Client: Which surface of the target does this nanobody cover?

Consultant: The target is a putative methyltransferase from Methanosarcinales. The binder covers a loop containing two prolines, the neighbouring strands and part of a helix, a patch that mixes hydrophobic and charged side chains.

Client: Here is the target sequence: MDIEEVVRIHAKPSGEEGKKVGLEMNEHHFDLWKWGVGHISIEPASWILDVGCGGGRAVSILADLVEAGKVYGIDHSPEMVGLATELNRDAVVSEHVTIIHSSVSELPFPDGMFDIVTAFETCYFWPDIVEDLKEVRRVLKDGGMLLLVNEMYEHASFEDRNTPYSKVDGMNIFSPQDYRDMLESAGFSSVDIDEAPENNWITVIAVK

And here is the starting binder: EVQLVESGGGLVQAGGSLRLSCVASGILVELHNLAWYRQPPGNERDWVATIFKDVLLYADSVKGRFTVSRDNAKNTLYLQMNSLEPEDTATYYCWDRRSKIWGQGTLVTVSS

Predicted structure:
Amino acid sequence: MDIEEVVRIHAKPSGEEGKKVGLEMNEHHFDLWKWGVGHISIEPASWILDVGCGGGRAVSILADLVEAGKVYGIDHSPEMVGLATELNRDAVVSEHVTIIHSSVSELPFPDGMFDIVTAFETCYFWPDIVEDLKEVRRVLKDGGMLLLVNEMYEHASFEDRNTPYSKVDGMNIFSPQDYRDMLESAGFSSVDIDEAPENNWITVIAVK
Amino acid sequence: EVQLVESGGGLVQAGGSLRLSCVASGILVELHNLAWYRQPPGNERDWVATIFKDVLLYADSVKGRFTVSRDNAKNTLYLQMNSLEPEDTATYYCWDRRSKIWGQGTLVTVSS
């Protein structure tokens, strides 16, 4: 199933489960996800880790894209792990998806397990960003990639909106240069950044 | 000084079972991210299983056949291997991620 078809199916959830998911998700978060993922090619046999998977919506979409692969999701919230497991029950039972209560700071995975690691809206809260990026790099295969997608980044046009969020304990809003510096310090070999300045959206792609 | 000492390897017929042990000193198995790896003859070391807190993970090739566990009182990590196949023939190592220490390994040979 190609990315356009998967996006179409998930853009209009239906039935009782679809209504529940749709009520917890708004259109701009889905547009952000679609925009971010559109920057990379995902092979159907890929192994993907979604860091900070929340209620498991991104995991569900990724699982449909990688029909011959595997998707793992982690979240440090047991409540989110429960929700993500329930949303993805059929895929979890078939072991196509695995949802784990874990922290990005010490992942339970061996070196070089994943083709792709994704993080949608979560790196703001990582407790030690450079060390946490090193942990992500460790579990990536050589030539594997990290995709970070965020709806806020440090940009003059959004200073007024972003300032209250920058004062939240444990939350960090980064500039494009901060991302380059942090990823280089973590040992990634290349960093590509695409900004959507009118939306304050940023997609960051780093290769191991 | 951290040490990991594996034991329990040997020769077994296909379909049989073995339990490997890894006795740890210098760390507490309860608190560490611990794994089993194996190195088939002439090949690189492959991940087999991980135990960390309440998380248990297995390589696809061993799911349903192998079980990792620990005994905190004996400070020992275990690998229970059931339904063994000739492809499981390897030297098995335990690994502690934090100290980056490997054990010396224990040989498992599965005959057809």

Consultant: All structures and binding effects here are computed rather than measured. Numbering is sequential along each chain, not an antibody scheme. Each variant is made from, and compared with, the best design so far, the incumbent.

Client: Gain, loss or no change from Val55Asp/Leu57Val?

Consultant: A large predicted loss. In the starting binder, both CDR2 residues rest against the target's Ile100 and Pro108, and Leu57 also reaches its Phe109. The variant has no reliable placement. Adding a charge and shortening a side chain probably suits this hydrophobic patch poorly. The starting design stays.

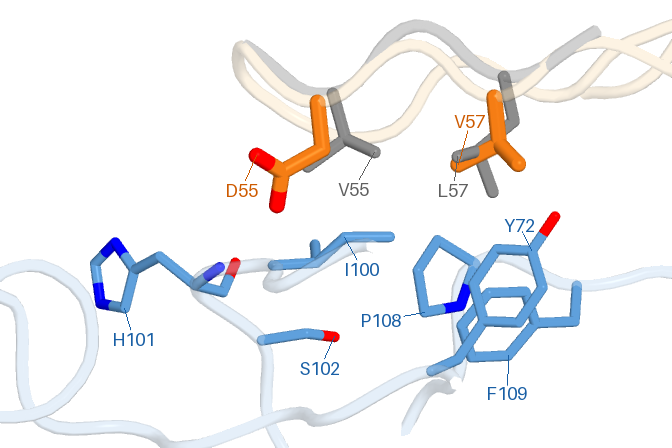
Val55Asp/Leu57Val near target Ile100, Pro108 and Phe109, with old side chains gray, new ones orange and target residues blue. The close-ups each come from a single predicted structure, whose polar contacts are dashed; the text goes by what most predictions agree on, which may be fewer bonds.

Client: Can you help me understand how Thr50Val/Arg97Asn affects recognition of the target?

Consultant: Predicted recognition improves, making this the incumbent. In CDR2, Thr50 lay against target Pro108, whereas Val50 meets Pro110. In CDR3, Arg97 formed a salt bridge with target Glu135 but sat against the target's similarly positive Arg138. Neutral Asn97 gives up the bridge and hydrogen bonds to that arginine, plausibly relieving repulsion, though either substitution could be responsible. Elsewhere, binder Tyr37 gains a hydrogen bond to the backbone of target Asp111, while binder Leu57 loses contact with target Ile100 and Pro108.

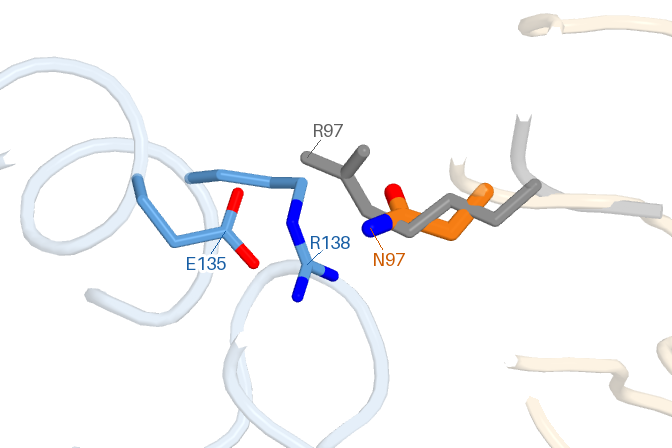
Arg97Asn beside target Glu135 and Arg138.

Client: With Asn33Ser/Leu57Trp, would the binder hold on more firmly?

Consultant: Yes, more firmly in the prediction, and both are carried forward. Binder Leu57 touched the target's Phe109 and Met113, and tryptophan's broad ring keeps those while adding Tyr72 and Ile100. In CDR1, Asn33 hydrogen bonded to the backbone of target Leu107, while Ser33 bonds to the backbone of Pro108 and nestles against that proline. The binder also shifts, and its Lys53 gains a hydrogen bond to the backbone of target His101. Fuller hydrophobic coverage may help, but the credit belongs to the pair.

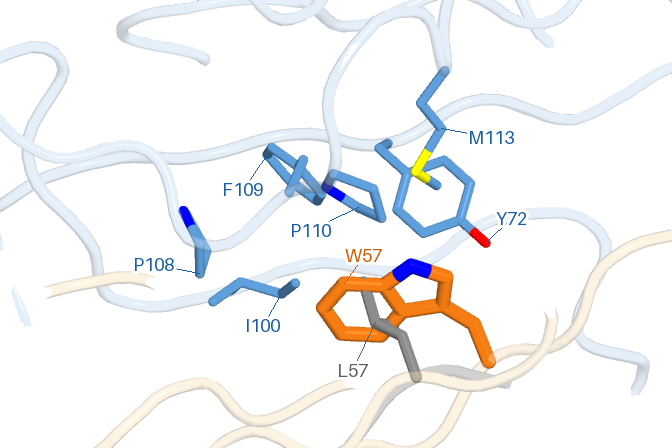
Leu57Trp among target Tyr72, Ile100, Phe109 and Met113.

Client: Tell me whether Val50Lys/Phe52Trp binds better or worse than the incumbent.

Consultant: Far worse, as modelled. Binder Val50 sat against target Pro110, and binder Phe52 against target Ile100 and Pro108. No dependable arrangement emerges for the variant. I suspect that a long charged side chain and a larger ring are hard to accommodate together against these nonpolar residues.

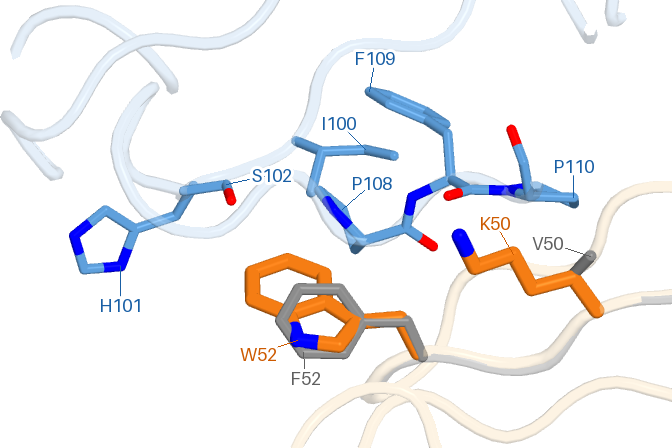
Val50Lys/Phe52Trp laid onto the incumbent's pose, near target Ile100, Pro108 and Pro110.

Client: Up, down or flat: how does Ser33Asn/Trp57Ile/Arg98Lys affect binding?

Consultant: Predicted binding goes sharply down. Binder Asn33 returns to the backbone of target Leu107, and Ile57 keeps only target Phe109 from the tryptophan's partners. In CDR3, Arg98 lay against target Glu106 and formed a salt bridge with it, while lysine only grazes it. The changes seem to thin both hydrophobic and charged contacts.

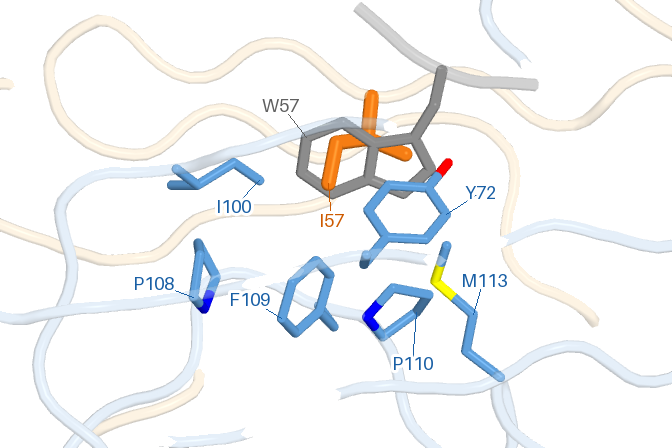
Trp57Ile among target Tyr72, Ile100, Phe109 and Met113.

Client: Is Val50Ile/Phe52Gly/Arg98Lys a gain, a loss or no change?

Consultant: A large computed loss, with no trustworthy structure to inspect. Glycine removes the binder ring that covered target Ile100 and Pro108, isoleucine adds bulk by target Pro110, and lysine alters the partner of target Glu106. Any of them could contribute.

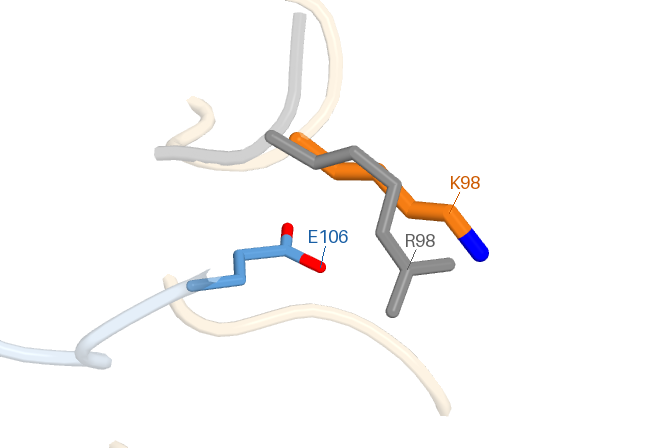
Arg98Lys laid onto the incumbent's pose, beside target Glu106.

Client: I wonder what Glu30Arg/Arg98Lys does to recognition.

Consultant: Recognition is predicted to suffer. Position 30 in CDR1 makes no lasting target contact with either side chain. Binder Lys98 still touches target Glu106, but the salt bridge is gone. That is the likelier cause, since arginine's longer, forked side chain can engage a carboxylate in ways lysine cannot, although this pair doesn't isolate it.

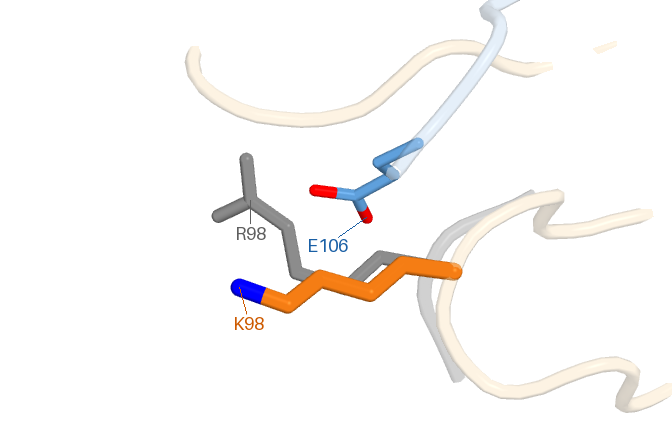
Arg98Lys beside target Glu106.

Client: Would Ser33Pro/Lys100Ile give a firmer hold?

Consultant: No, the expected hold is much weaker, and the binder cannot be placed with confidence. Replacing binder Lys100 removes a positive charge near target Arg138, which might seem helpful. However, proline lacks both the hydroxyl and the backbone NH of Ser33, so it cannot donate a hydrogen bond to target Pro108, and it may distort the binder locally.

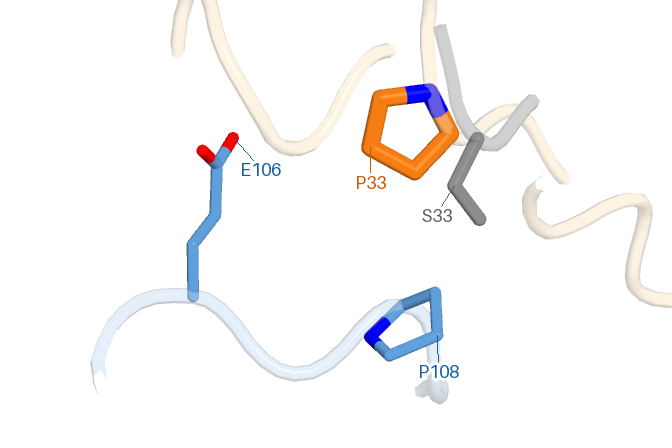
Ser33Pro laid onto the incumbent's pose, near target Glu106 and Pro108.

Client: Does Ser33Ile/Trp95Asp/Lys100Gly leave binding better or worse?

Consultant: Far worse in the prediction, with no credible bound arrangement. Isoleucine replaces the small serine that bonded to target Pro108. Trp95 in CDR3 only brushed the target's Phe109, Pro110 and Arg138, but a charge there, together with a flexible glycine replacing binder Lys100, could unsettle the loop.

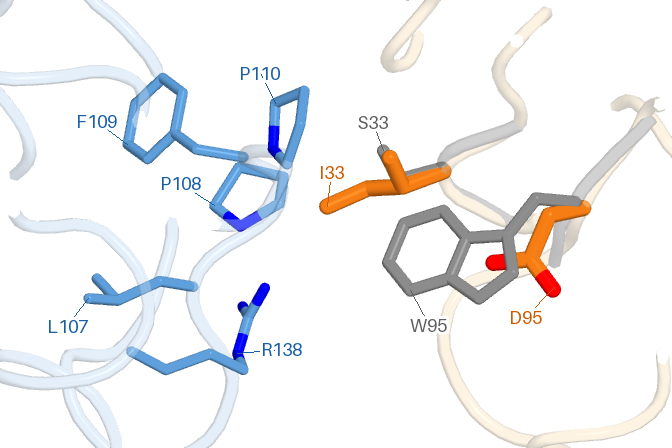
Ser33Ile/Trp95Asp laid onto the incumbent's pose, near target Pro108, Phe109, Pro110 and Arg138.

Client: Up, down or flat for Trp57Leu/Asn97Lys?

Consultant: Steeply down, as computed, and the new contacts are uncertain. Leucine offers less surface to the hydrophobic patch that binder Trp57 covered. In the incumbent, Asn97 now hydrogen bonds to the backbone of target Leu107. Lysine may forfeit that bond and bring positive charge back toward target Arg138.

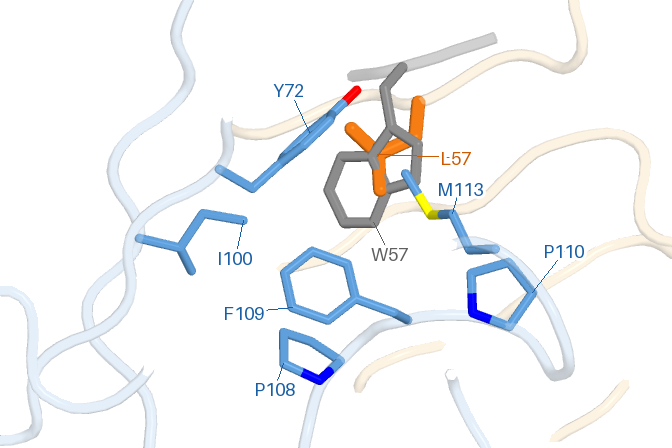
Trp57Leu among target Tyr72, Ile100, Phe109 and Met113.

Client: Gain, loss or no change with Val50Ile/Arg98Tyr?

Consultant: A large predicted loss, without a reliable placement. Tyrosine has no positive charge to sustain the salt bridge with target Glu106, and isoleucine may crowd target Pro110. Both variants containing Ile50 also replace binder Arg98, so isoleucine's own effect is unknown.

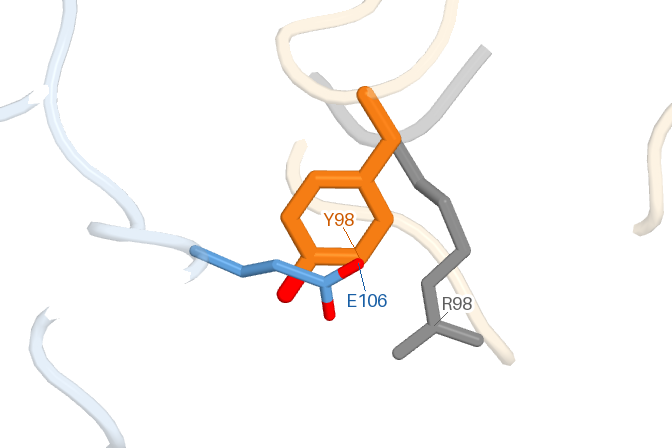
Arg98Tyr beside target Glu106.

Client: How does Tyr58Val/Asn97Val affect recognition?

Consultant: Modelled recognition suffers. Position 58 in CDR2 only skims the target's Trp47 either way. Binder Val97 leans on target Pro108 but loses asparagine's hydrogen bond to the Leu107 backbone. Binder Lys100 gains a salt bridge with target Glu135, and binder Tyr37 meets target Pro110, yet these additions apparently don't compensate.

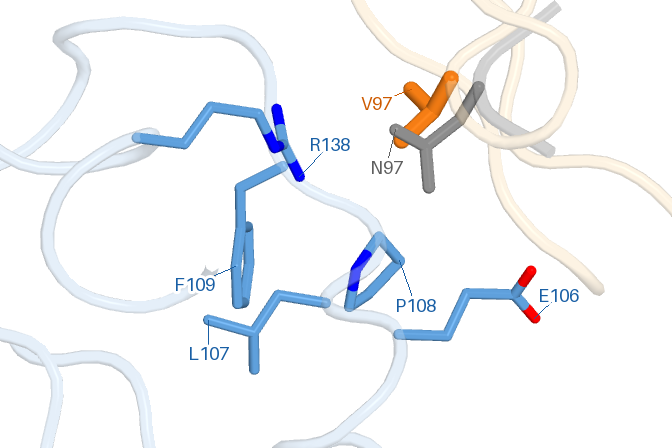
Asn97Val near target Leu107, Pro108 and Arg138.

Client: Would the binder grip more firmly with Val50Phe/Lys100Tyr?

Consultant: No, much less firmly by prediction, and no convincing complex emerges. Tyrosine removes the like charge near target Arg138, but phenylalanine puts a large ring where a compact valine met target Pro110. Crowding there is one plausible explanation.

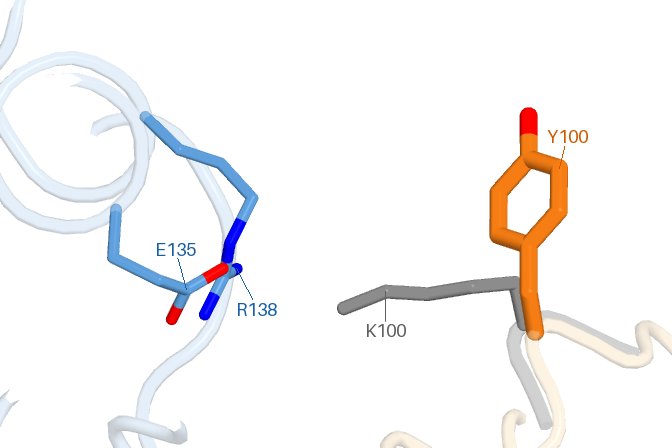
Lys100Tyr laid onto the incumbent's pose, near target Glu135 and Arg138.

Client: Tell me whether Val50Tyr/Trp95Phe is better or worse than the incumbent.

Consultant: Its predicted binding is far worse, and its placement is unresolved. Again a ring replaces the valine facing target Pro110, consistent with limited room. Shrinking binder Trp95 could also matter, despite its light contact with the target.

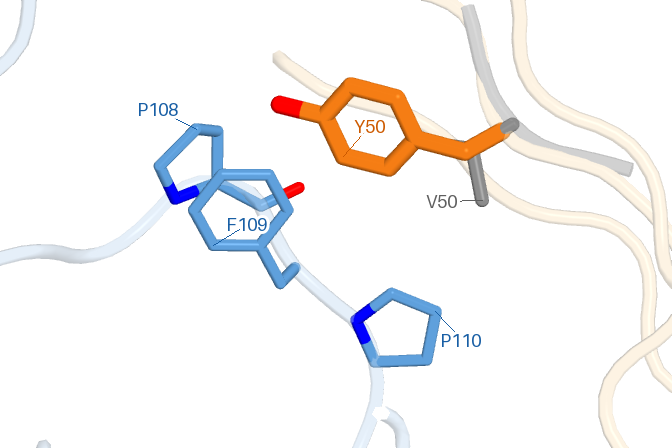
Val50Tyr laid onto the incumbent's pose, near target Pro108, Phe109 and Pro110.

Client: Up, down or flat: what does Glu30Arg/Leu31Asn/Ser99Asn do to binding?

Consultant: Up, in the prediction, so it becomes the incumbent. Positions 30 and 31 in CDR1 and 99 in CDR3 have no consistent contact with the target before or after. The contacts don't explain this gain.

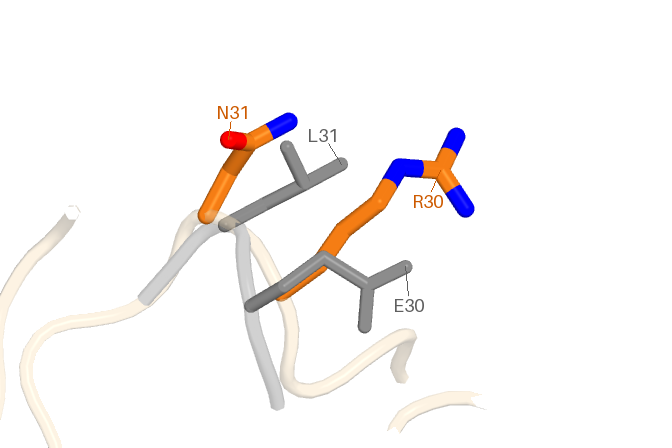
Glu30Arg/Leu31Asn, with no target residue close enough to be drawn.

Client: Gain, loss or no change from Ser33Thr/Phe52Arg?

Consultant: A large computed loss, with no dependable view of the new contacts. Threonine adds a methyl group where binder Ser33 fitted against target Pro108. Arginine brings charge where binder Phe52 covered target Ile100 and Pro108. Either could spoil the fit.

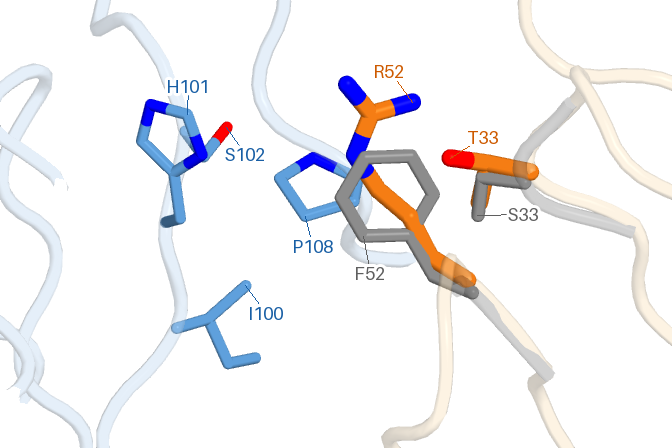
Ser33Thr/Phe52Arg laid onto the incumbent's pose, near target Ile100, His101, Ser102 and Pro108.

Client: Which design comes out best overall?

Consultant: The one combining Thr50Val/Arg97Asn, Asn33Ser/Leu57Trp and Glu30Arg/Leu31Asn/Ser99Asn. It is predicted to bind far better than the start, with a confidently modelled interface. Its sequence is: EVQLVESGGGLVQAGGSLRLSCVASGILVRNHSLAWYRQPPGNERDWVAVIFKDVLWYADSVKGRFTVSRDNAKNTLYLQMNSLEPEDTATYYCWDNRNKIWGQGTLVTVSS

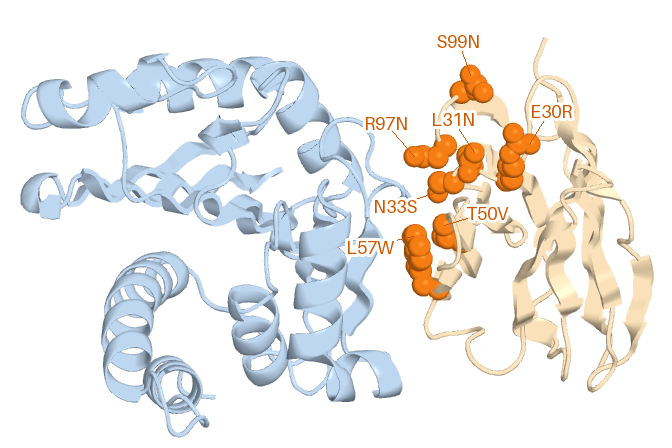
The whole final complex, with the target pale blue, the binder pale orange and side chains that differ from the start as orange spheres.

Client: What does this target want from a binder?

Consultant: The predictions favor a hydrophobic CDR2 face. A broad Trp57 spans the target's Tyr72, Ile100, Pro108, Phe109 and Met113. Binder Phe52 and Val55 also cover target Ile100, while the binder's compact Val50 and framework Trp47 meet target Pro110.

Around that face, they favor small polar residues, binder Ser33 and Asn97, bonding to the target loop's backbone at Pro108 and Leu107. Binder Lys53 hydrogen bonds to target His101, and salt bridges join binder Arg98 to target Glu106 and binder Lys63 to target Glu95.

On the binder, they argue against charge at 50, 52 or 55, rings at 50, proline or larger residues at 33, smaller residues at 57, and replacing Asn97 or Arg98. Every variant changes several positions at once, so each of these preferences remains an inference.